# Side-chain edits in a minibinder against a plant SUMO

The target is a small ubiquitin-related modifier (SUMO) from a flowering plant, a protein that cells attach to other proteins to regulate them. The binding site lies where a strand runs alongside a helix, with hydrophobic side chains between them and basic ones around the rim.

Target sequence: MASTSRNKGKKLVTKGTPKRLETIVEEPHINLKVKGQHGNEQTFTIKRTTNLKRLMDAYCNRQSENVNAIVFLYDGRRLRGEETPESLKMEDGDEIDAMLHQTGGNLINYA

Starting binder, a 75-residue helical design: SYSILEIMQRYAGSLYRESLEFADNKELRENFKKLDIFLFDVDEDDIDEEDLKEYERLVSIIKKVYLRLKREAAQ

Predicted starting complex, target first:
Amino acid sequence: MASTSRNKGKKLVTKGTPKRLETIVEEPHINLKVKGQHGNEQTFTIKRTTNLKRLMDAYCNRQSENVNAIVFLYDGRRLRGEETPESLKMEDGDEIDAMLHQTGGNLINYA
Amino acid sequence: SYSILEIMQRYAGSLYRESLEFADNKELRENFKKLDIFLFDVDEDDIDEEDLKEYERLVSIIKKVYLRLKREAAQ
Repeated sequence: MASTSRNKGKKLVTKGTPKRLETIVEEPHINLKVKGQHGNEQTFTIKRTTNLKRLMDAYCNRQSENVNAIVFLYDGRRLRGEETPESLKMEDGDEIDAMLHQTGGNLINYA
Repeated sequence: SYSILEIMQRYAGSLYRESLEFADNKELRENFKKLDIFLFDVDEDDIDEEDLKEYERLVSIIKKVYLRLKREAAQ
């Protein structure tokens, strides 16, 4: 008639009750500001481990712009969708510039 | 053709554009932030029924807030 009550071994934390002494947990999310060419600015909250493609797509959908028509720059570097805030060592509040692909010719058309 | 995630993202973008007149509303901003986080975190190769229910819930809340704000602005 003995039963082992290790029913919750798969979870690190019980969902029922937050502990009173919850430490301040740094959210893995950061806020990034995307500045368009017309002075518009939008802030997105994203995990540091999420591909920036998600942010790029969200911005373009909000602007009704083709995602292939926009070049995103961070600290002067062209962002690729596969990069993450973590891989680029982005910090909360950092800024990304969004520019039309053809306008980004300064980065491509130097000849 | 668009994947399920792409459809969800495009609809979220259209909701945002349609609600720009209330962009300063705190409740609306907070719910768009929640929708953004959901769409950024979902596994695009494994969108299951629970994901769809959460998406629909978040969208429904935004639509309800928007409609309430429209009614209030019309008074």

Every structure and binding effect described here is a computational prediction, not a measurement. Each mutant is made from the running best and compared with it.

## Where binder helices 1 and 2 meet the target

The first mutant, Tyr16→Gln + Asp36→Trp, is predicted to impair binding severely. In the starting binder, Tyr16 on helix 1 rests against target Gln42 and Arg62, while Asp36 on helix 2 forms a salt bridge with that arginine. The mutant has no reliable placement on the target. Both edits disturb the arginine's partners, so either could be responsible.

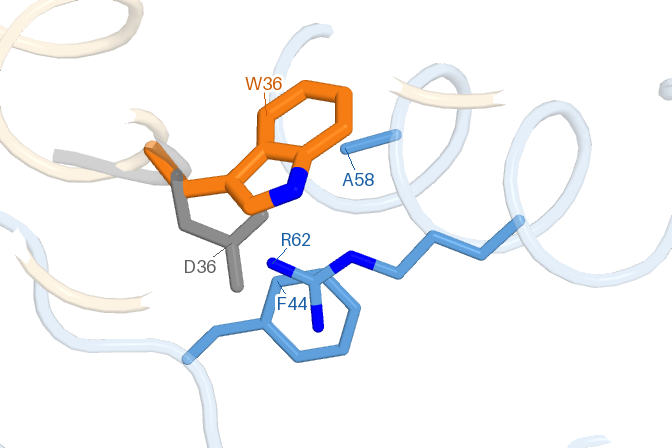
Asp36→Trp near target Phe44, Ala58 and Arg62, with the old side chain gray, the new one orange and target residues blue. The close-ups each come from a single predicted structure, whose polar contacts are dashed; some don't hold up in repeat predictions, and the text doesn't count them.

With Ile37→His + Val42→Glu, predicted binding is much weaker. Binder Ile37, on helix 2, lies against target His29 and Thr45, and binder Val42, in the following loop, makes a backbone hydrogen bond to target Arg54. Both edits replace a branched hydrophobic side chain with a polar one, but without a trustworthy complex it is unclear what gives way.

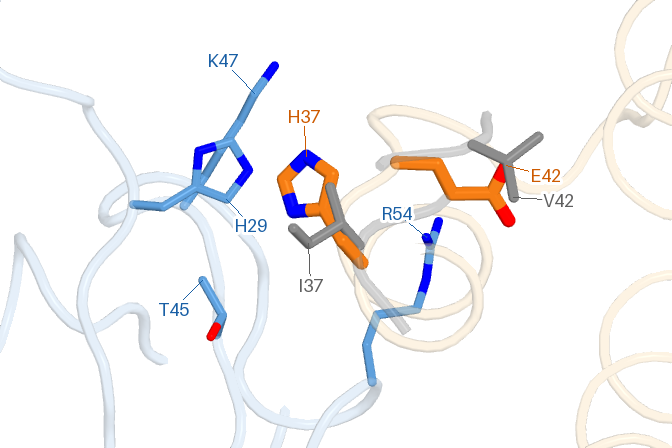
Ile37→His + Val42→Glu laid onto the earlier pose, with target His29, Thr45, Lys47 and Arg54.

Gly13→Glu + Tyr16→Gln is far less likely to bind, by the model. Binder Gly13, on helix 1, only grazes target Asn61 and Arg62. The mutant adds a charged side chain there and removes the ring that lies against target Gln42 and Arg62. No dependable binding mode emerges; crowding and lost aromatic packing are both plausible causes.

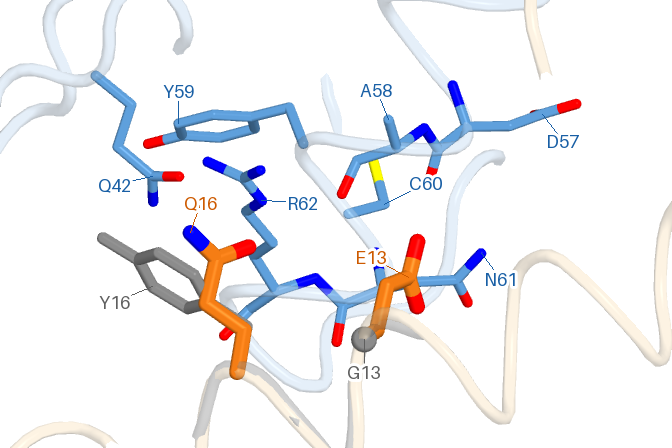
Gly13→Glu + Tyr16→Gln laid onto the earlier pose, with target Gln42 and the stretch from Asp57 to Arg62.

Predicted binding is also sharply reduced by Ile37→Ser + Phe40→His. Binder Phe40, on helix 2, reaches between the target's strand (Phe44, Thr45, Ile46) and helix (Arg54, Leu55, Ala58). Histidine probably suits this largely hydrophobic groove poorly, and serine offers less surface to target His29 and Thr45. The mutant cannot be placed with confidence, and the two effects cannot be separated.

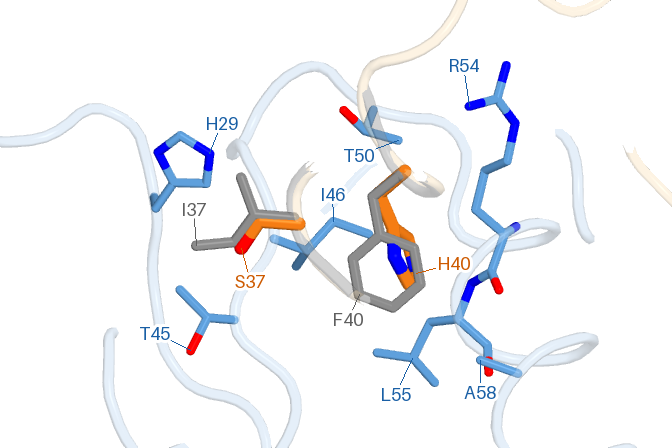
Ile37→Ser + Phe40→His laid onto the earlier pose, with target residues including His29, Thr45, Ile46 and Leu55.

## Along the target's helix

Gly13→Gln on its own is expected to give a much weaker binder. It yields no convincing complex, even with binder Tyr16 intact. Both glutamine and the earlier glutamate-containing mutant fare badly, which suggests that the binder passes too close to target Asn61 and Arg62 to fit a long side chain here.

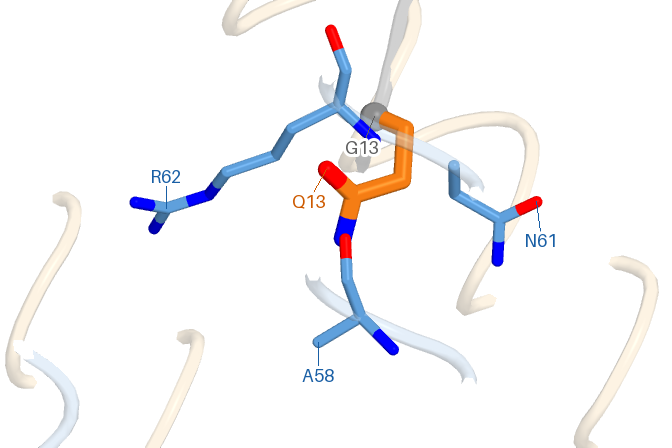
Gly13→Gln laid onto the earlier pose, beside target Ala58, Asn61 and Arg62.

Gln9→Met is predicted to improve binding. On binder helix 1, Gln9 only brushes target Arg54, Asp57 and Asn61. Methionine settles against target Arg54, Asp57 and Ala58 and makes a backbone hydrogen bond to Asn61, while binder Asp36 gains contact with target Phe44. A flexible, nonpolar side chain probably covers the alanine and its neighbors' carbon stems better than an amide does. This mutant becomes the running best.

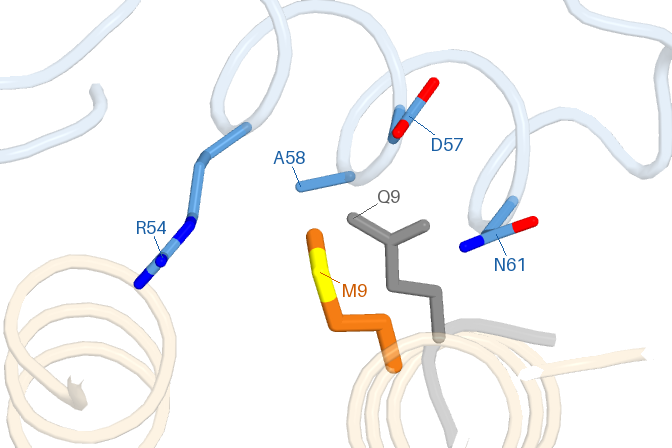
Gln9→Met with target Arg54, Asp57, Ala58 and Asn61.

## The groove and target Arg62

Phe40→Tyr makes predicted binding far weaker. The edit adds only a hydroxyl to the binder's ring in the groove, yet the complex becomes uncertain. The likely reason is that the space around target Phe44, Ile46 and Leu55 offers that group too little room or no hydrogen-bond partner.

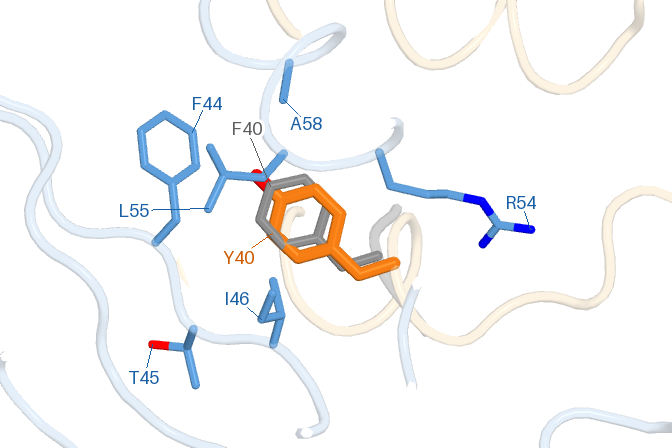
Phe40→Tyr with target Phe44, Thr45, Ile46, Arg54, Leu55 and Ala58.

The mutant Tyr16→Trp + Asp36→Thr is expected to be a stronger binder. Binder Trp16 lies against target Gln42 and Arg62, as tyrosine does. Binder Thr36 keeps the contact with target Phe44 and replaces the salt bridge to Arg62 with a hydrogen bond, while binder Phe40 loses touch with target Thr45.

The larger ring may cover the arginine better, and threonine's methyl group may suit the neighboring phenylalanine, but neither edit is tested alone. The salt bridge is evidently dispensable in this setting. Both edits join Met9 in the running best.

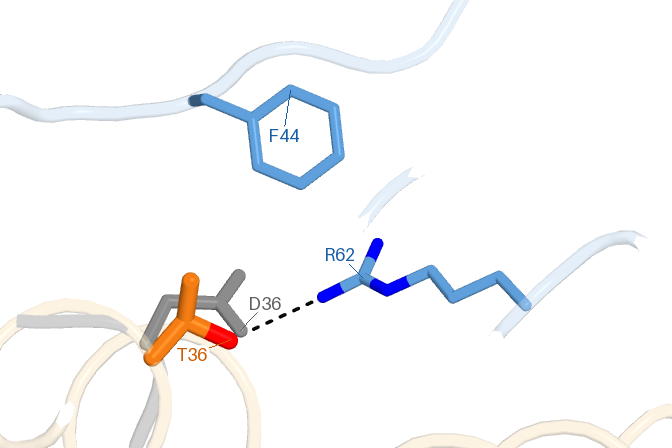
Asp36→Thr with target Phe44 and Arg62.

With Phe40→Leu, predicted binding is greatly reduced. Leucine still touches target Phe44 and Arg54, but it loses Ile46, Leu55, Ala58 and the backbone hydrogen bond to Arg54. Binder Met9 also loses its contact with target Arg54 and its bond to Asn61. Hydrophobicity alone seems insufficient: the smaller side chain appears to underfill the groove and loosen the neighboring binder helix.

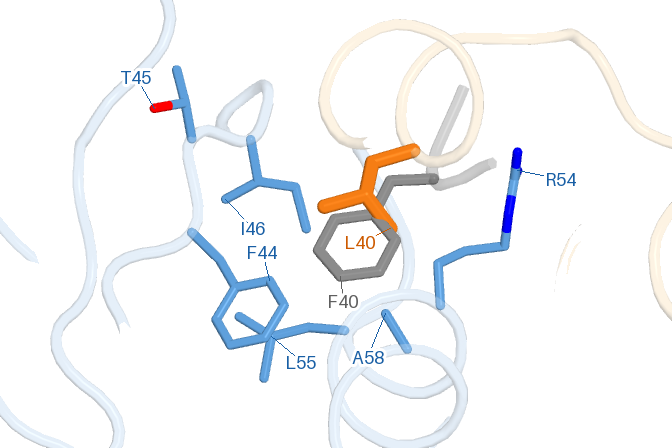
Phe40→Leu with target Phe44, Thr45, Ile46, Arg54, Leu55 and Ala58.

## Around target Arg54 and the binder's acidic loop

Glu44→Gln + Asp46→Val is predicted to impair binding heavily. Both sit in the binder's loop after helix 2. Glu44, salt-bridged to target Arg54 in the starting design, only skims it in the running best, where binder Asp46 forms salt bridges with target Lys8 and Lys11. Removing both charges leaves no reliable complex, possibly because attraction to these basic residues is lost.

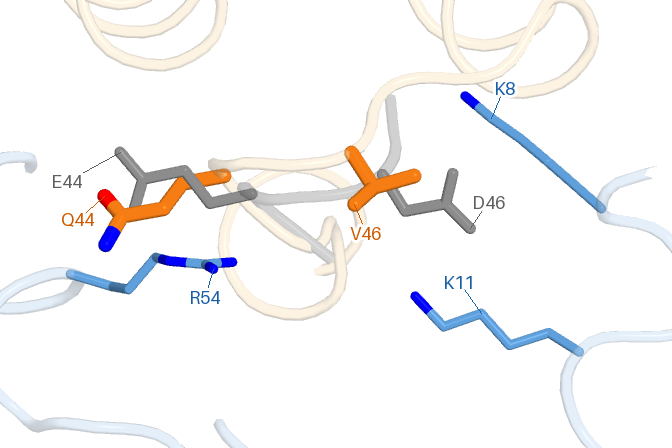
Glu44→Gln + Asp46→Val laid onto the earlier pose, with target Lys8, Lys11 and Arg54.

For Glu44→Gln alone, predicted binding is weaker, though by less than for the pair. Glutamine grazes target Arg54 just as glutamate does, so the contacts do not explain the loss; longer-range charge attraction might. The comparison suggests that Asp46→Val adds a cost of its own in the double mutant.

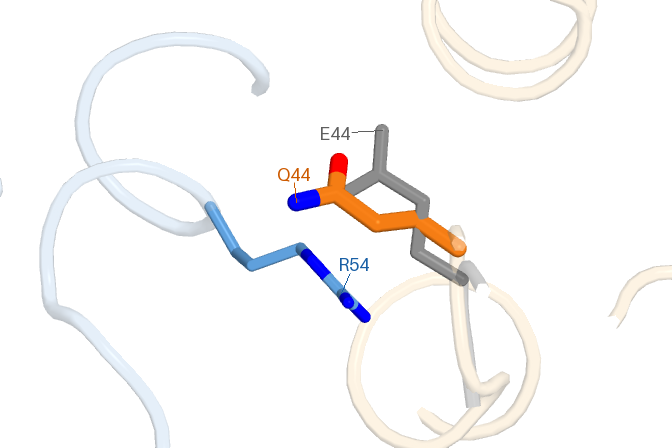
Glu44→Gln beside target Arg54.

Phe40→Gln leaves the design much less likely to bind, by the model. An amide replaces the ring lying against target Phe44, Ile46 and Leu55, and the binder finds no well-defined position. As with the other replacements here, the groove appears to need a large, wholly nonpolar side chain.

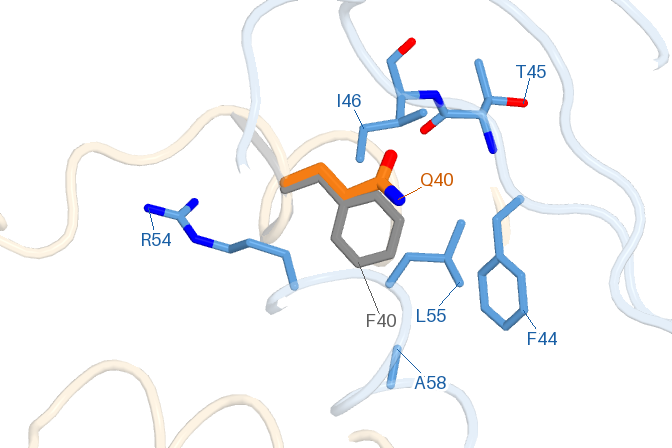
Phe40→Gln laid onto the earlier pose, with target residues including Phe44, Ile46, Arg54 and Leu55.

Leu5→Glu + Asp46→Glu is expected to be a far weaker binder. Binder Leu5, on helix 1, leans on target Arg54, but glutamate there makes no lasting contact despite its complementary charge. Binder Glu46 keeps aspartate's charge yet loses the bridges to target Lys8 and Lys11. Binder Met9 also slips off target Arg54, although binder Phe40 regains target Thr45. Whichever edit matters more, a suitable charge does not guarantee a salt bridge.

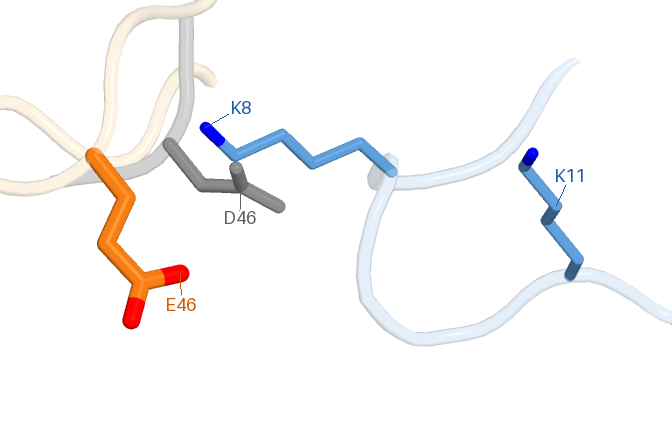
Asp46→Glu with target Lys8 and Lys11.

Asp41→Glu brings a large reduction in predicted binding. At the end of helix 2, binder Asp41 hydrogen-bonds to target His29 and rests against it and Lys47. With glutamate, the binder cannot be placed reliably. Since the charge is unchanged, the extra methylene may carry the carboxylate past its partner.

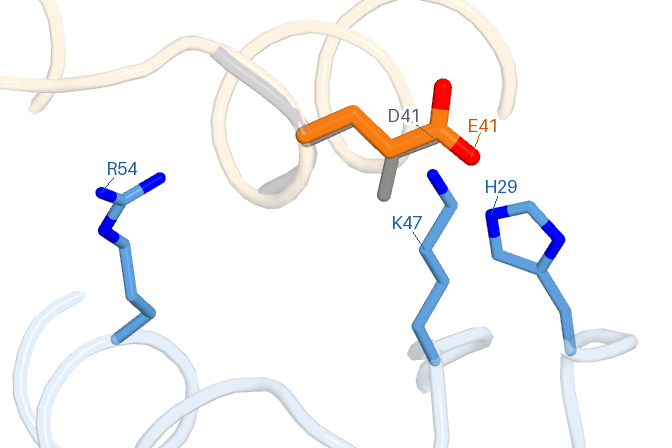
Asp41→Glu laid onto the earlier pose, with target His29, Lys47 and Arg54.

For Phe40→Leu + Asp46→Asn, predicted binding is much weaker. Leucine again reaches only target Phe44 and Arg54, and binder Met9 suffers the same losses as before. Neutral asparagine keeps no steady hold on target Lys8 or Lys11. Phe40→Leu is already very costly alone, so the asparagine's share is unknown.

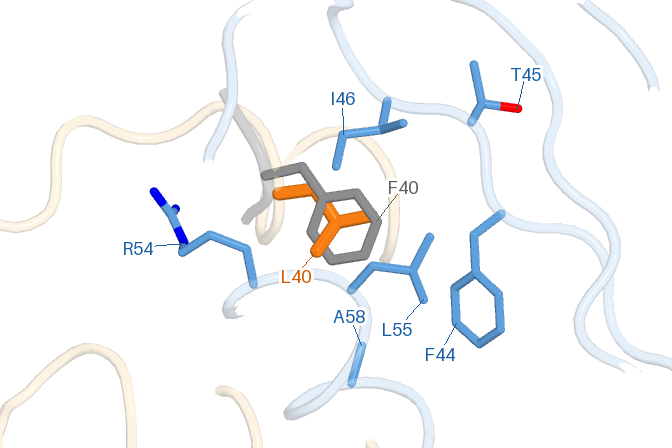
Phe40→Leu in the double mutant, with target residues including Phe44, Ile46, Arg54 and Leu55.

## Binder helices 2 and 3, beyond the contact surface

Arg29→Ala + Glu56→Asp is predicted to improve binding. Neither binder position, 29 on helix 2 or 56 on helix 3, has a persistent target contact before or after, so the contacts offer no explanation. Removing a positive charge might help against a basic site, but that is conjecture, and neither edit is isolated. Both are carried forward.

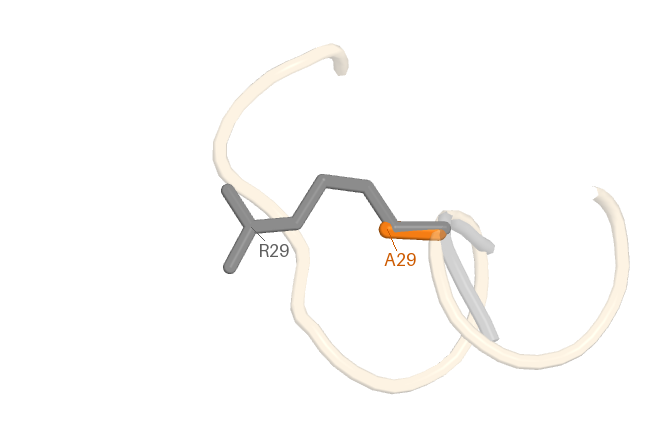
Arg29→Ala, with no target residue close enough to be drawn.

## The whole interface

The overall best design carries Gln9→Met + Tyr16→Trp + Arg29→Ala + Asp36→Thr + Glu56→Asp. Its predicted binding is much stronger than the starting design's, and its interface is modelled with confidence.

Final sequence: SYSILEIMMRYAGSLWRESLEFADNKELAENFKKLTIFLFDVDEDDIDEEDLKEYDRLVSIIKKVYLRLKREAAQ

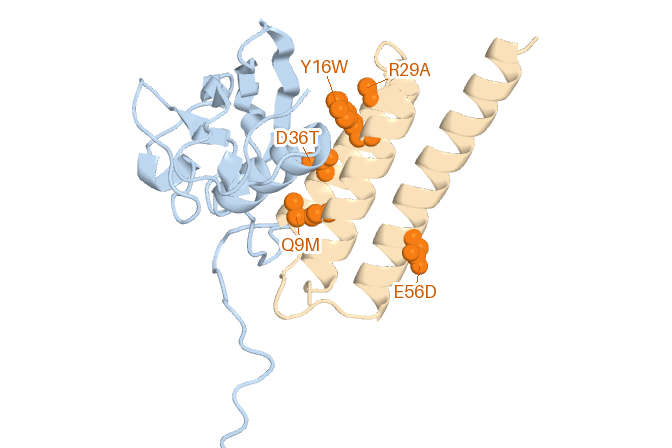
The final complex, with the target pale blue, the binder pale orange and the side chains that differ from the start as orange spheres.

The predictions favor a binder anchored by phenylalanine at position 40, in the groove lined by target Phe44, Ile46, Leu55 and Ala58. Along the target's helix, they favor nonpolar Leu5 and Met9 on the binder, with glycine at position 13. Target Arg62 is best served by binder Trp16 together with Thr36, a broad aromatic ring and a small hydrogen-bonding side chain.

The favored design also keeps binder Ile37 against target Thr45, binder Arg17 bonded to the backbone of target Asn61, and backbone hydrogen bonds from binder residues 39, 40 and 42 to target Arg54. A short acid is preferred at binder position 41, facing target His29. Acids at binder positions 44 and 46 seem worth keeping too, although neither is a steady contact in the final complex.

The predictions argue against smaller or more polar replacements for the anchor, long side chains at binder position 13, and neutralizing the acidic loop. Even seemingly conservative edits, such as Phe40→Tyr and Asp41→Glu, are best avoided where the fit is close.